Designing an antibody Fv against ThiS

A tryptophan, the only one in the sulfur carrier protein ThiS from Actinomycetota, sits in a helix at the site considered here, near strands rich in small and branched nonpolar residues.

Target sequence: MRVTINGSPREVPDGTTVAQAVRILTTATTGVAVALNDEVVTRGSWDTTALGDSDRVEVLTAVQGG

Starting antibody Fv: VH: QVQLVQSGAEVKKPGESLKISCKGSGYDFDFIDIGWVRQKPGKGLEWVGIIFLAFSKTRYSPSFQGLVTFSADKSSSTAYLQWSSLQASDTAIYYCAREADSTNDFDMDVWGQGTTVTVSS VL: QSVLTQPPSASGTPGQRVTISCSGGSSNIGSYGVNWYQQLPATAPKLLIYNNNKRASGVSDRFSGSKSGTSASLAISGLQSVDEADYFCAALGDNGKYTLFGGGTKLTVL

In silico complex, binder last:
């Protein structure tokens, strides 16, 4: 199926979860926020939230400064 | 050290407006969410809702939709809970709590001390 | 309203082990992790256990959590008078949109 992740088109297997989509962009385990079609997906629901065809995923990461 | 400090106790009459505050320090306030929890006298905890700071979005429990408003001022690291018209049934302690950013769940790992709101005629 | 069911009270004597149950359904505890909060008298709640069985930072290993199906349990071993508090379970519900709390269990140390 085809989705958009941070504005970039992506082909992903059917049944791909939000958690798997995040791993396309980052290996970070903290400081990551996700919205699916403009609705926030809380960290506790990433593993159980499946993507649908043409879904739009926005992944934000915290900026850590020195 | 990470902490949330809430504004002081309030005594109000029905129909009055109120805005209470929750100031965060010791962490990246602009990225970590703030949840609000109500506790009526002698009762348990009720989730009021959450403000998602990273996306500047809000989500309310269905029981509170239209009854309260969340906001935040990122420049002062402060979240707000607000009523346009208080009722006696709003008498409770209101807690803010931050979401732990290192967990799998909707965790409230740091809590404010609570703000007691008393609404009586 | 609470959809997570806890016994309203529990009791034990110092040194004993006590458990507190939390019952839900497939759309909450069956699908999402369970947290436990301790509320000492006249204080804010404190996170004890997250994601079913993980202890929060600084929490004694006398506290443990578990989940089976749609039920969760908090266990306190080596019970102490300072454990006298209200205990709340919590989990996501409604497709992960909302936080649900249990009704709370008042633990008395005899």
């Amino acid at each position: 199926m085809r989705v958009t992740i941070n504005g970039s088109p992506r082909e992903v297997p059917d049944g791909t979860t939000v958690a798997q989509a995040v791993r396309i962009l980052t290996t970070a385990t903290t400081g990551v926020a996700v919205a699916l079609n403009d609705e926030v997906v809380t960290r506790g629901s990433w593993d159980t939230t499946a993507l649908g065809d043409s879904d739009r995923v926005e992944v934000l990461t915290a900026v850590q400064g020195g | 050290q990470v902490q949330l400090v809430q504004s002081g106790a309030e005594v109000k009459k029905p129909g009055e407006s109120l805005k209470i505050s929750c100031k965060g320090s010791g962490y990246d306030f602009d990225f970590i969410d703030i949840g609000w929890v109500r506790q009526k006298p002698g009762k348990g905890l009720e989730w009021v809702g959450i403000i998602f700071l990273a996306f500047s979005k809000t989500r309310y429990s269905p029981s509170f939709q239209g009854l309260v408003t969340f906001s935040a001022d990122k420049s002062s690291s402060t979240a707000y809970l607000q009523w346009s018209s208080l009722q006696a049934s709003d008498t409770a302690i209101y807690y803010c709590a931050r979401e732990a950013d290192s967990t799998n769940d909707f965790d409230m790992d740091v809590w404010g001390q609570g703000t007691t709101v008393t609404v009586s005629s | 309203q609470s959809v997570l069911t806890q016994p309203p009270s529990a009791s034990g004597t110092p040194g004993q082990r006590v458990t507190i149950s939390c019952s839900g359904g497939s759309s909450n505890i069956g699908s999402y992790g369970v947290n436990w909060y301790q509320q000492l008298p006249a204080t804010a709640p404190k996170l004890l256990i997250y994601n079913n069985n993980k202890r929060a930072s600084g929490v004694s290993d006398r506290f443990s959590g578990s989940k089976s199906g749609t039920s969760a349990s908090l266990a306190i071993s080596g019970l102490q008078s300072v454990d006298e508090a209200d205990y709340f379970c919590a989990a996501l519900g409604d497709n992960g949109k909302y936080t649900l709390f249990g009704g709370g269990t008042k633990l008395t140390v005899l």

Binder residues carry the label VH or VL, unlabelled residues belong to the target, and numbering runs sequentially along each chain. Every structure and binding outcome here is predicted from a computer model, not measured.

That tryptophan is Trp46. At the start, VL Tyr32 and VL Leu92 rest on its neighbours Ser45 and Gly44, respectively. VH Phe31 covers Gly31 to Ala33 and Leu60 to Ala62, while VH Phe55 lies across Ala33 to Ala35, Val40, Glu58 and Leu60. VH Phe52 meets Val40 and Thr42, and VH Arg59 forms a salt bridge with Glu39.

Do VH F52Y, F55L and T103I with VL S31N make this Fv a weaker binder? Prediction: yes, far weaker. The substitutions add a hydroxyl to the ring against Val40, take an aromatic ring off the strands, and alter marginal contacts with Arg43 and Thr48. The variant cannot be placed reliably on the target, so the cause stays open, and the starting design remains the current lead.

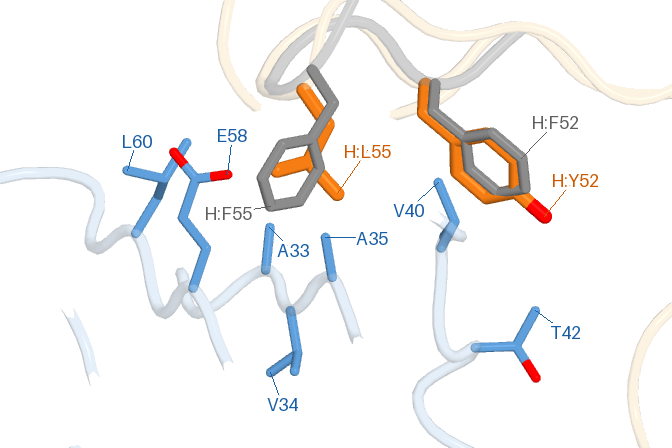
VH F55L and F52Y near target Ala33, Val40, Thr42 and Leu60, with old side chains gray, new ones orange and target residues blue. Each close-up shows one of several predicted models, with close polar atoms joined by dashes; the discussion ignores those that don't recur across predictions.

Do VH F55Y, N104F and D105E with VL G96L leave binding unchanged? Prediction: no, binding drops sharply. VH Asn104, VH Asp105 and VL Gly96 only graze the stretch from Thr42 to Ser45. Larger side chains may crowd it, but there is no dependable model of the complex to confirm that.

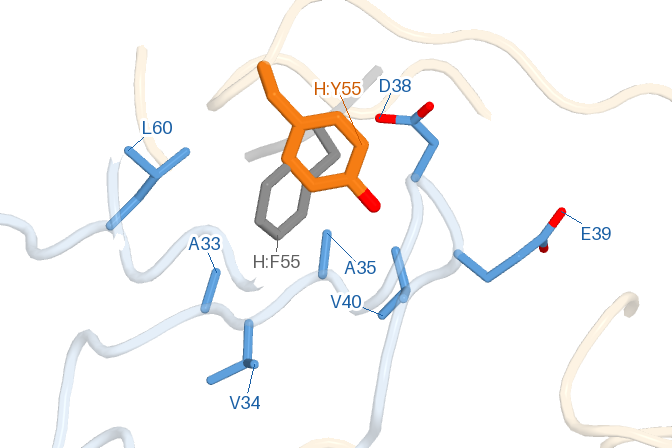
VH F55Y beside target Ala33 to Ala35, Val40 and Leu60.

Do VH F55Y and F106W with VL S31R and Y32F weaken binding? Prediction: no, they strengthen it. VH Tyr55 keeps most of the phenylalanine's packing and adds hydrogen bonds to the backbone of Ala33, Val34, Ala35 and Glu58. A ring tipped with a hydroxyl plausibly suits nonpolar side chains lying beside accessible backbone.

VH Trp106 now rests on Gly44 and VL Arg31 hydrogen-bonds to the Thr48 backbone, where their predecessors hardly reached, while VL Phe32 stays against Ser45. Elsewhere, VH Lys57 gains a hydrogen bond to the Asp38 backbone and VH Arg59 another to Thr42. The substitutions share the credit and all pass into the current lead.

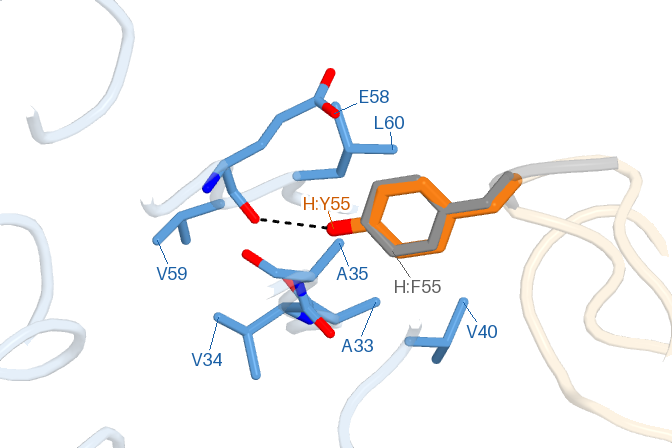
VH F55Y among target Ala33 to Ala35, Glu58 and Leu60.

Does VH A100S make the Fv a weaker binder? Prediction: no, a stronger one. Alanine at this CDR-H3 position merely brushes Arg43, whereas serine hydrogen-bonds to it through its own backbone. The hydroxyl may therefore help indirectly, by settling the loop's shape. The serine is carried forward.

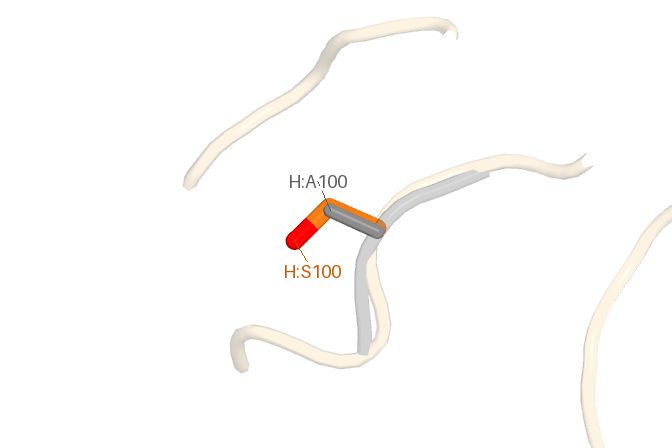
VH A100S, with no target residue close enough to be drawn.

Do VH F31P, Y55F and S102K with VL N95H leave binding unchanged? Prediction: no, binding falls a long way. Proline gives up the whole patch covered by VH Phe31, and VH Phe55 packs without the tyrosine's hydrogen bonds. A salt bridge from VH Asp101 to Arg43 also disappears. Any of these losses could contribute.

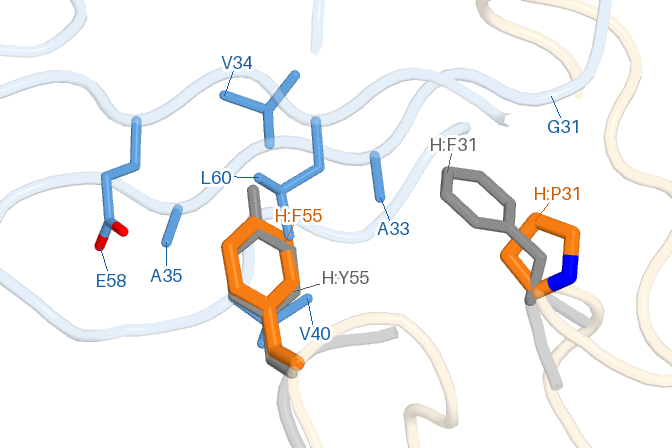
VH Y55F and F31P near target Gly31, Ala33, Val40 and Leu60.

Does VL R31S weaken binding? Prediction: yes, it does. Arginine in CDR-L1 reaches the Thr48 backbone with a hydrogen bond, and serine seems too short to do so. This reversal isolates one of the earlier group of substitutions and supports keeping the arginine.

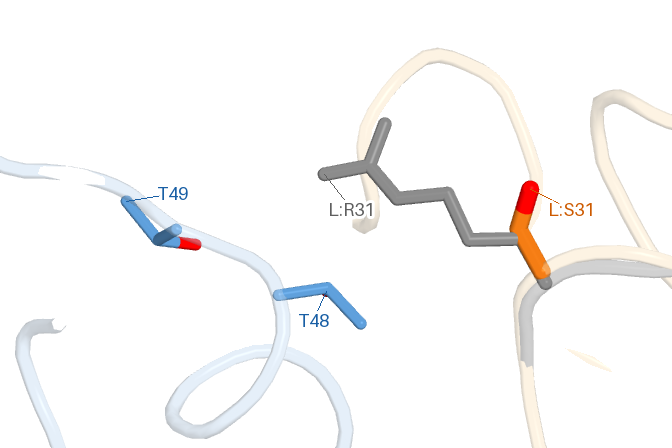
VL R31S beside target Thr48 and Thr49.

Do VH D28W, Y55N, D101Y and N104D make the Fv a weaker binder? Prediction: yes, much weaker. Asparagine is polar but lacks the broad ring of VH Tyr55, and tyrosine cannot replace the charge that VH Asp101 offers Arg43. These are inferences from the current lead, since the variant's position on the target is uncertain.

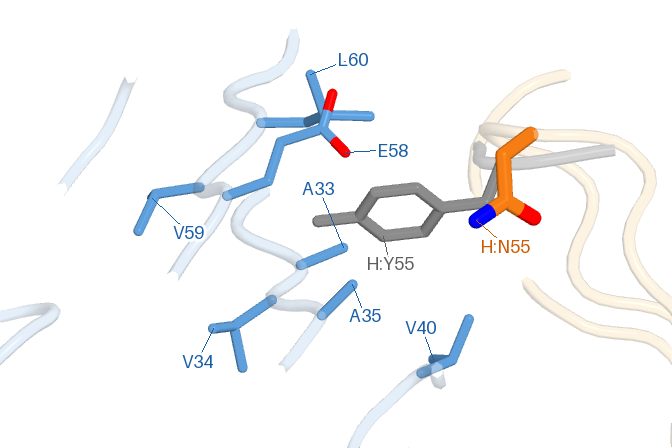
VH Y55N, laid onto the earlier design's pose, near target Ala33 to Ala35 and Glu58.

Do VH I34V, S102Q, D105R and D107G leave binding unchanged? Prediction: no, binding goes up. VH Gln102 makes a backbone hydrogen bond to Arg43, which the serine only skimmed. VH Arg105 remains peripheral, and VH positions 34 and 107 have no lasting target contact before or after. Packing is also gained between VH Trp106 and Gly44 and between VL Leu92 and Ser45, suggesting that the loops sit better against the helix. The whole variant becomes the current lead.

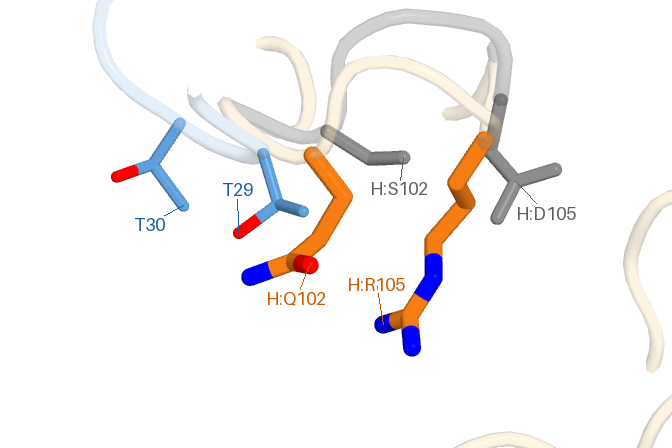
VH S102Q and D105R, with target Thr29 and Thr30.

Do VH F52I and T103S with VL F32M and K97L weaken binding? Prediction: yes, severely. In the current lead, VH Thr103 hydrogen-bonds to Arg23 and the Thr29 backbone while nestling against Thr29, Val32 and Trp46. Serine lacks its methyl group, leucine cannot keep the salt bridge from VL Lys97 to Glu39, and the rings on Val40 and Ser45 are removed. No trustworthy arrangement emerges to show which matters most.

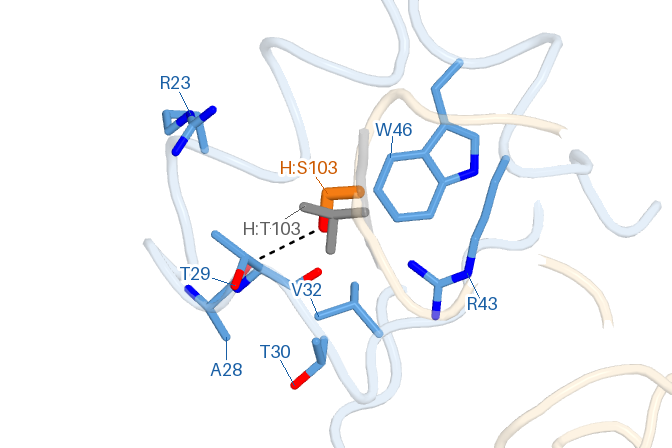
VH T103S among target Arg23, Thr29, Val32 and Trp46.

Do VH S100A with VL R31Y, L92I and G96D make the Fv a weaker binder? Prediction: yes, by a wide margin. The variant discards VH Ser100 and VL Arg31, each already favored on its own. It also alters VL Leu92, which lies against Thr42, Gly44 and Ser45, and VL Gly96, whose backbone bonds to Thr42. Crowding there is possible, though the new contacts cannot be modelled with confidence.

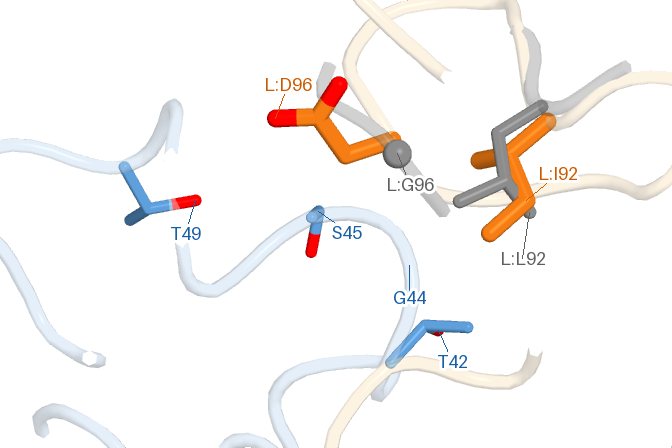
VL G96D and L92I, laid onto the earlier design's pose, near target Thr42, Gly44 and Ser45.

Do VH F31L, D101I and Q102E with VL F32Y leave binding unchanged? Prediction: no, binding goes down steeply. VH Leu31 holds Leu60 to Ala62 but loses Gly31 to Ala33, while the other substituted positions keep their partners. Hydrogen bonds to Asp38, Thr42 and Arg23 vanish elsewhere, so the damage may extend beyond the lost ring.

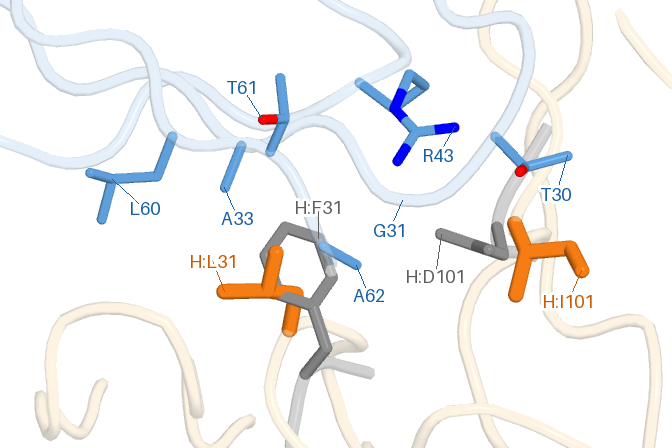
VH F31L and D101I near target Thr30, Gly31 and Leu60 to Ala62.

Do VH F31M, D101L and W106F with VL R31S weaken binding? Prediction: yes, greatly. Losing VL Arg31 is already unfavorable alone. Added to that are a flexible chain in place of the flat VH Phe31, a nonpolar residue where VH Asp101 bonded to the Gly31 backbone, and a smaller ring by Gly44. The modelled complex is too uncertain to separate their effects.

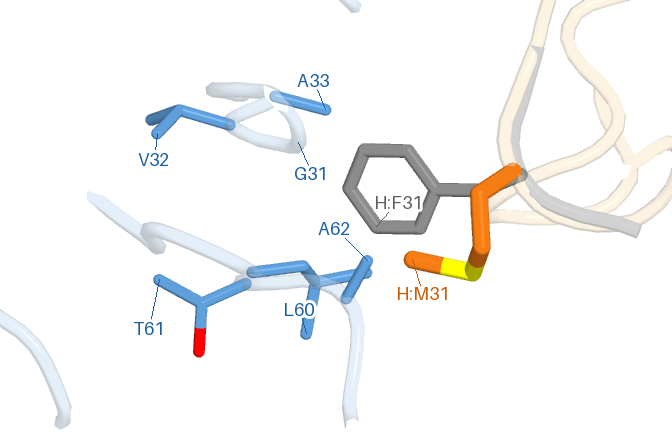
VH F31M, laid onto the earlier design's pose, near target Gly31 to Ala33 and Leu60 to Ala62.

Does VH F31I alone make the Fv a weaker binder? Prediction: yes, far weaker. Isoleucine retains Gly31, Thr61 and Ala62 but lets go of Val32, Ala33 and Leu60. Being hydrophobic appears insufficient at this CDR-H1 position: like leucine, isoleucine covers only part of the surface that the ring spans.

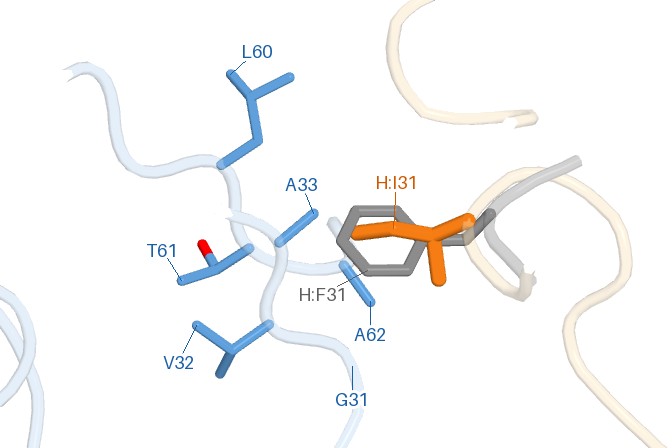
VH F31I beside target Gly31 to Ala33 and Leu60 to Ala62.

Does VH F52I leave binding unchanged? Prediction: no, binding declines markedly. Both side chains lie against Val40, so the local contact does not explain the result. However, VH Lys57 loses its bond to Asp38, and VL packing on Thr48 and Ser45 slips. The ring may help position CDR-H2 and, through it, the wider interface.

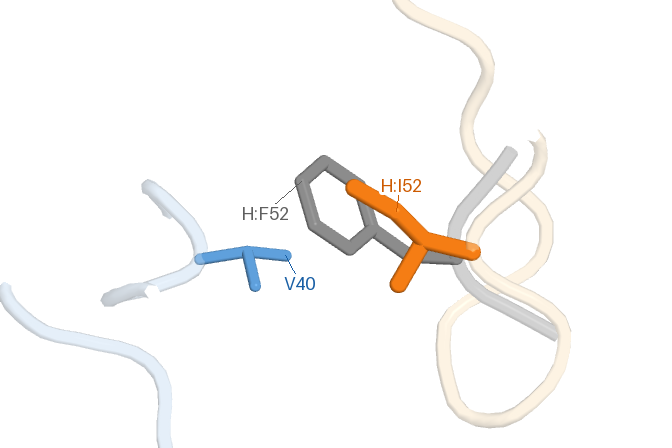
VH F52I next to target Val40.

Do VH F52Y, S100Y and T103F with VL L92S weaken binding? Prediction: yes, drastically. Bulky rings replace small CDR-H3 residues that bond to Arg43, Arg23 and Thr29, and serine offers the helix less surface than VL Leu92. A poor fit is a reasonable guess, but no convincing placement is available to check it.

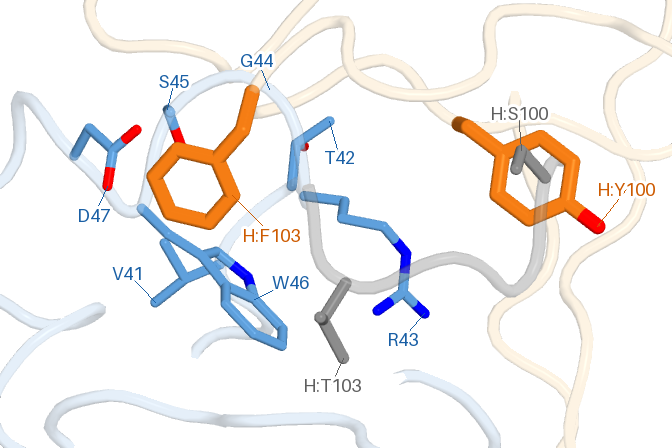
VH T103F and S100Y, laid onto the earlier design's pose, near target Val41 to Asp47.

Does VH S100F make the Fv a weaker binder? Prediction: yes, much weaker. The backbone bond to Arg43 goes, and phenylalanine finds no stable contact in return. New packing elsewhere on Thr42 and Thr30 comes with lost hydrogen bonds to Asp38 and Thr42. Since serine outperforms both alanine and phenylalanine, the loop seems to prefer a small polar residue here.

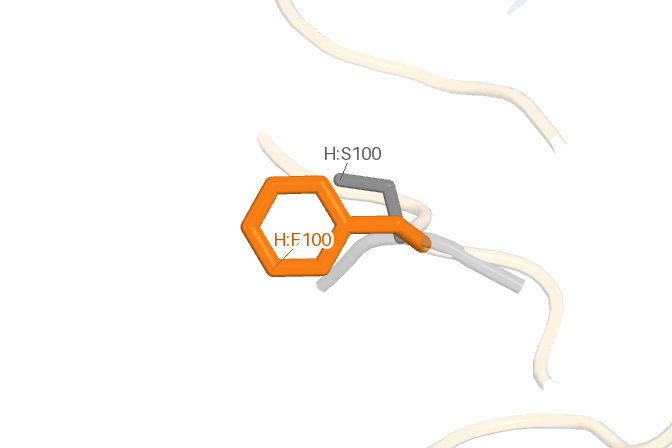
VH S100F, with no target residue near enough to appear.

The best design overall combines VH I34V, F55Y, A100S, S102Q, D105R, F106W and D107G with VL S31R and Y32F. It is predicted to bind far better than the start, and its interface is modelled with confidence.

Final sequences: VH: QVQLVQSGAEVKKPGESLKISCKGSGYDFDFIDVGWVRQKPGKGLEWVGIIFLAYSKTRYSPSFQGLVTFSADKSSSTAYLQWSSLQASDTAIYYCARESDQTNRWGMDVWGQGTTVTVSS VL: QSVLTQPPSASGTPGQRVTISCSGGSSNIGRFGVNWYQQLPATAPKLLIYNNNKRASGVSDRFSGSKSGTSASLAISGLQSVDEADYFCAALGDNGKYTLFGGGTKLTVL

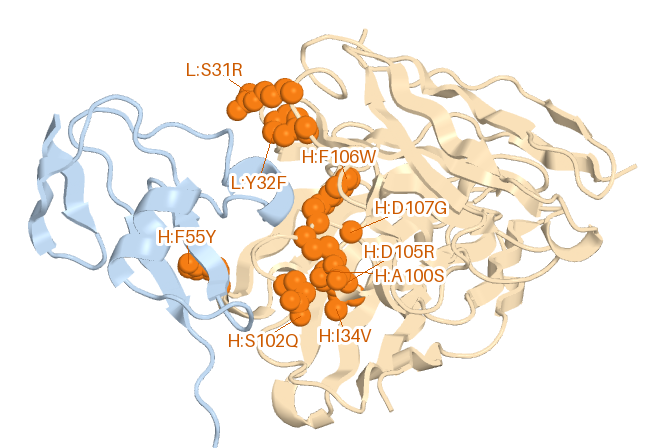
The whole final complex, with the target pale blue, the binder pale orange and side chains that differ from the start as orange spheres.

What, then, does ThiS want from a binder? Over its strands and adjoining loops, the predictions favor aromatic rings: VH Phe31 spanning Gly31 to Ala33 and Leu60 to Ala62, VH Phe52 on Val40, and VH Tyr55 combining packing with hydrogen bonds to the target's backbone. Single substitutions support both phenylalanines, whereas the tyrosine is only ever tested in company.

Around the helix, they favor small polar residues in CDR-H3, with VH Ser100 presenting its backbone to Arg43 and, less certainly, VH Thr103 fitting among Arg23, Thr29 and Trp46. A long hydrogen-bond donor, VL Arg31, suits the Thr48 backbone. VH Trp106, VL Phe32 and VL Leu92 cover Gly44 and Ser45, while VH Lys57, VH Arg59 and VL Lys97 supply positive, polar partners for the loop from Asp38 to Thr42, though none of these is tested alone. The predictions argue against trading the VH rings for aliphatic chains, shortening VL Arg31 to serine, or putting a bulky ring at VH position 100.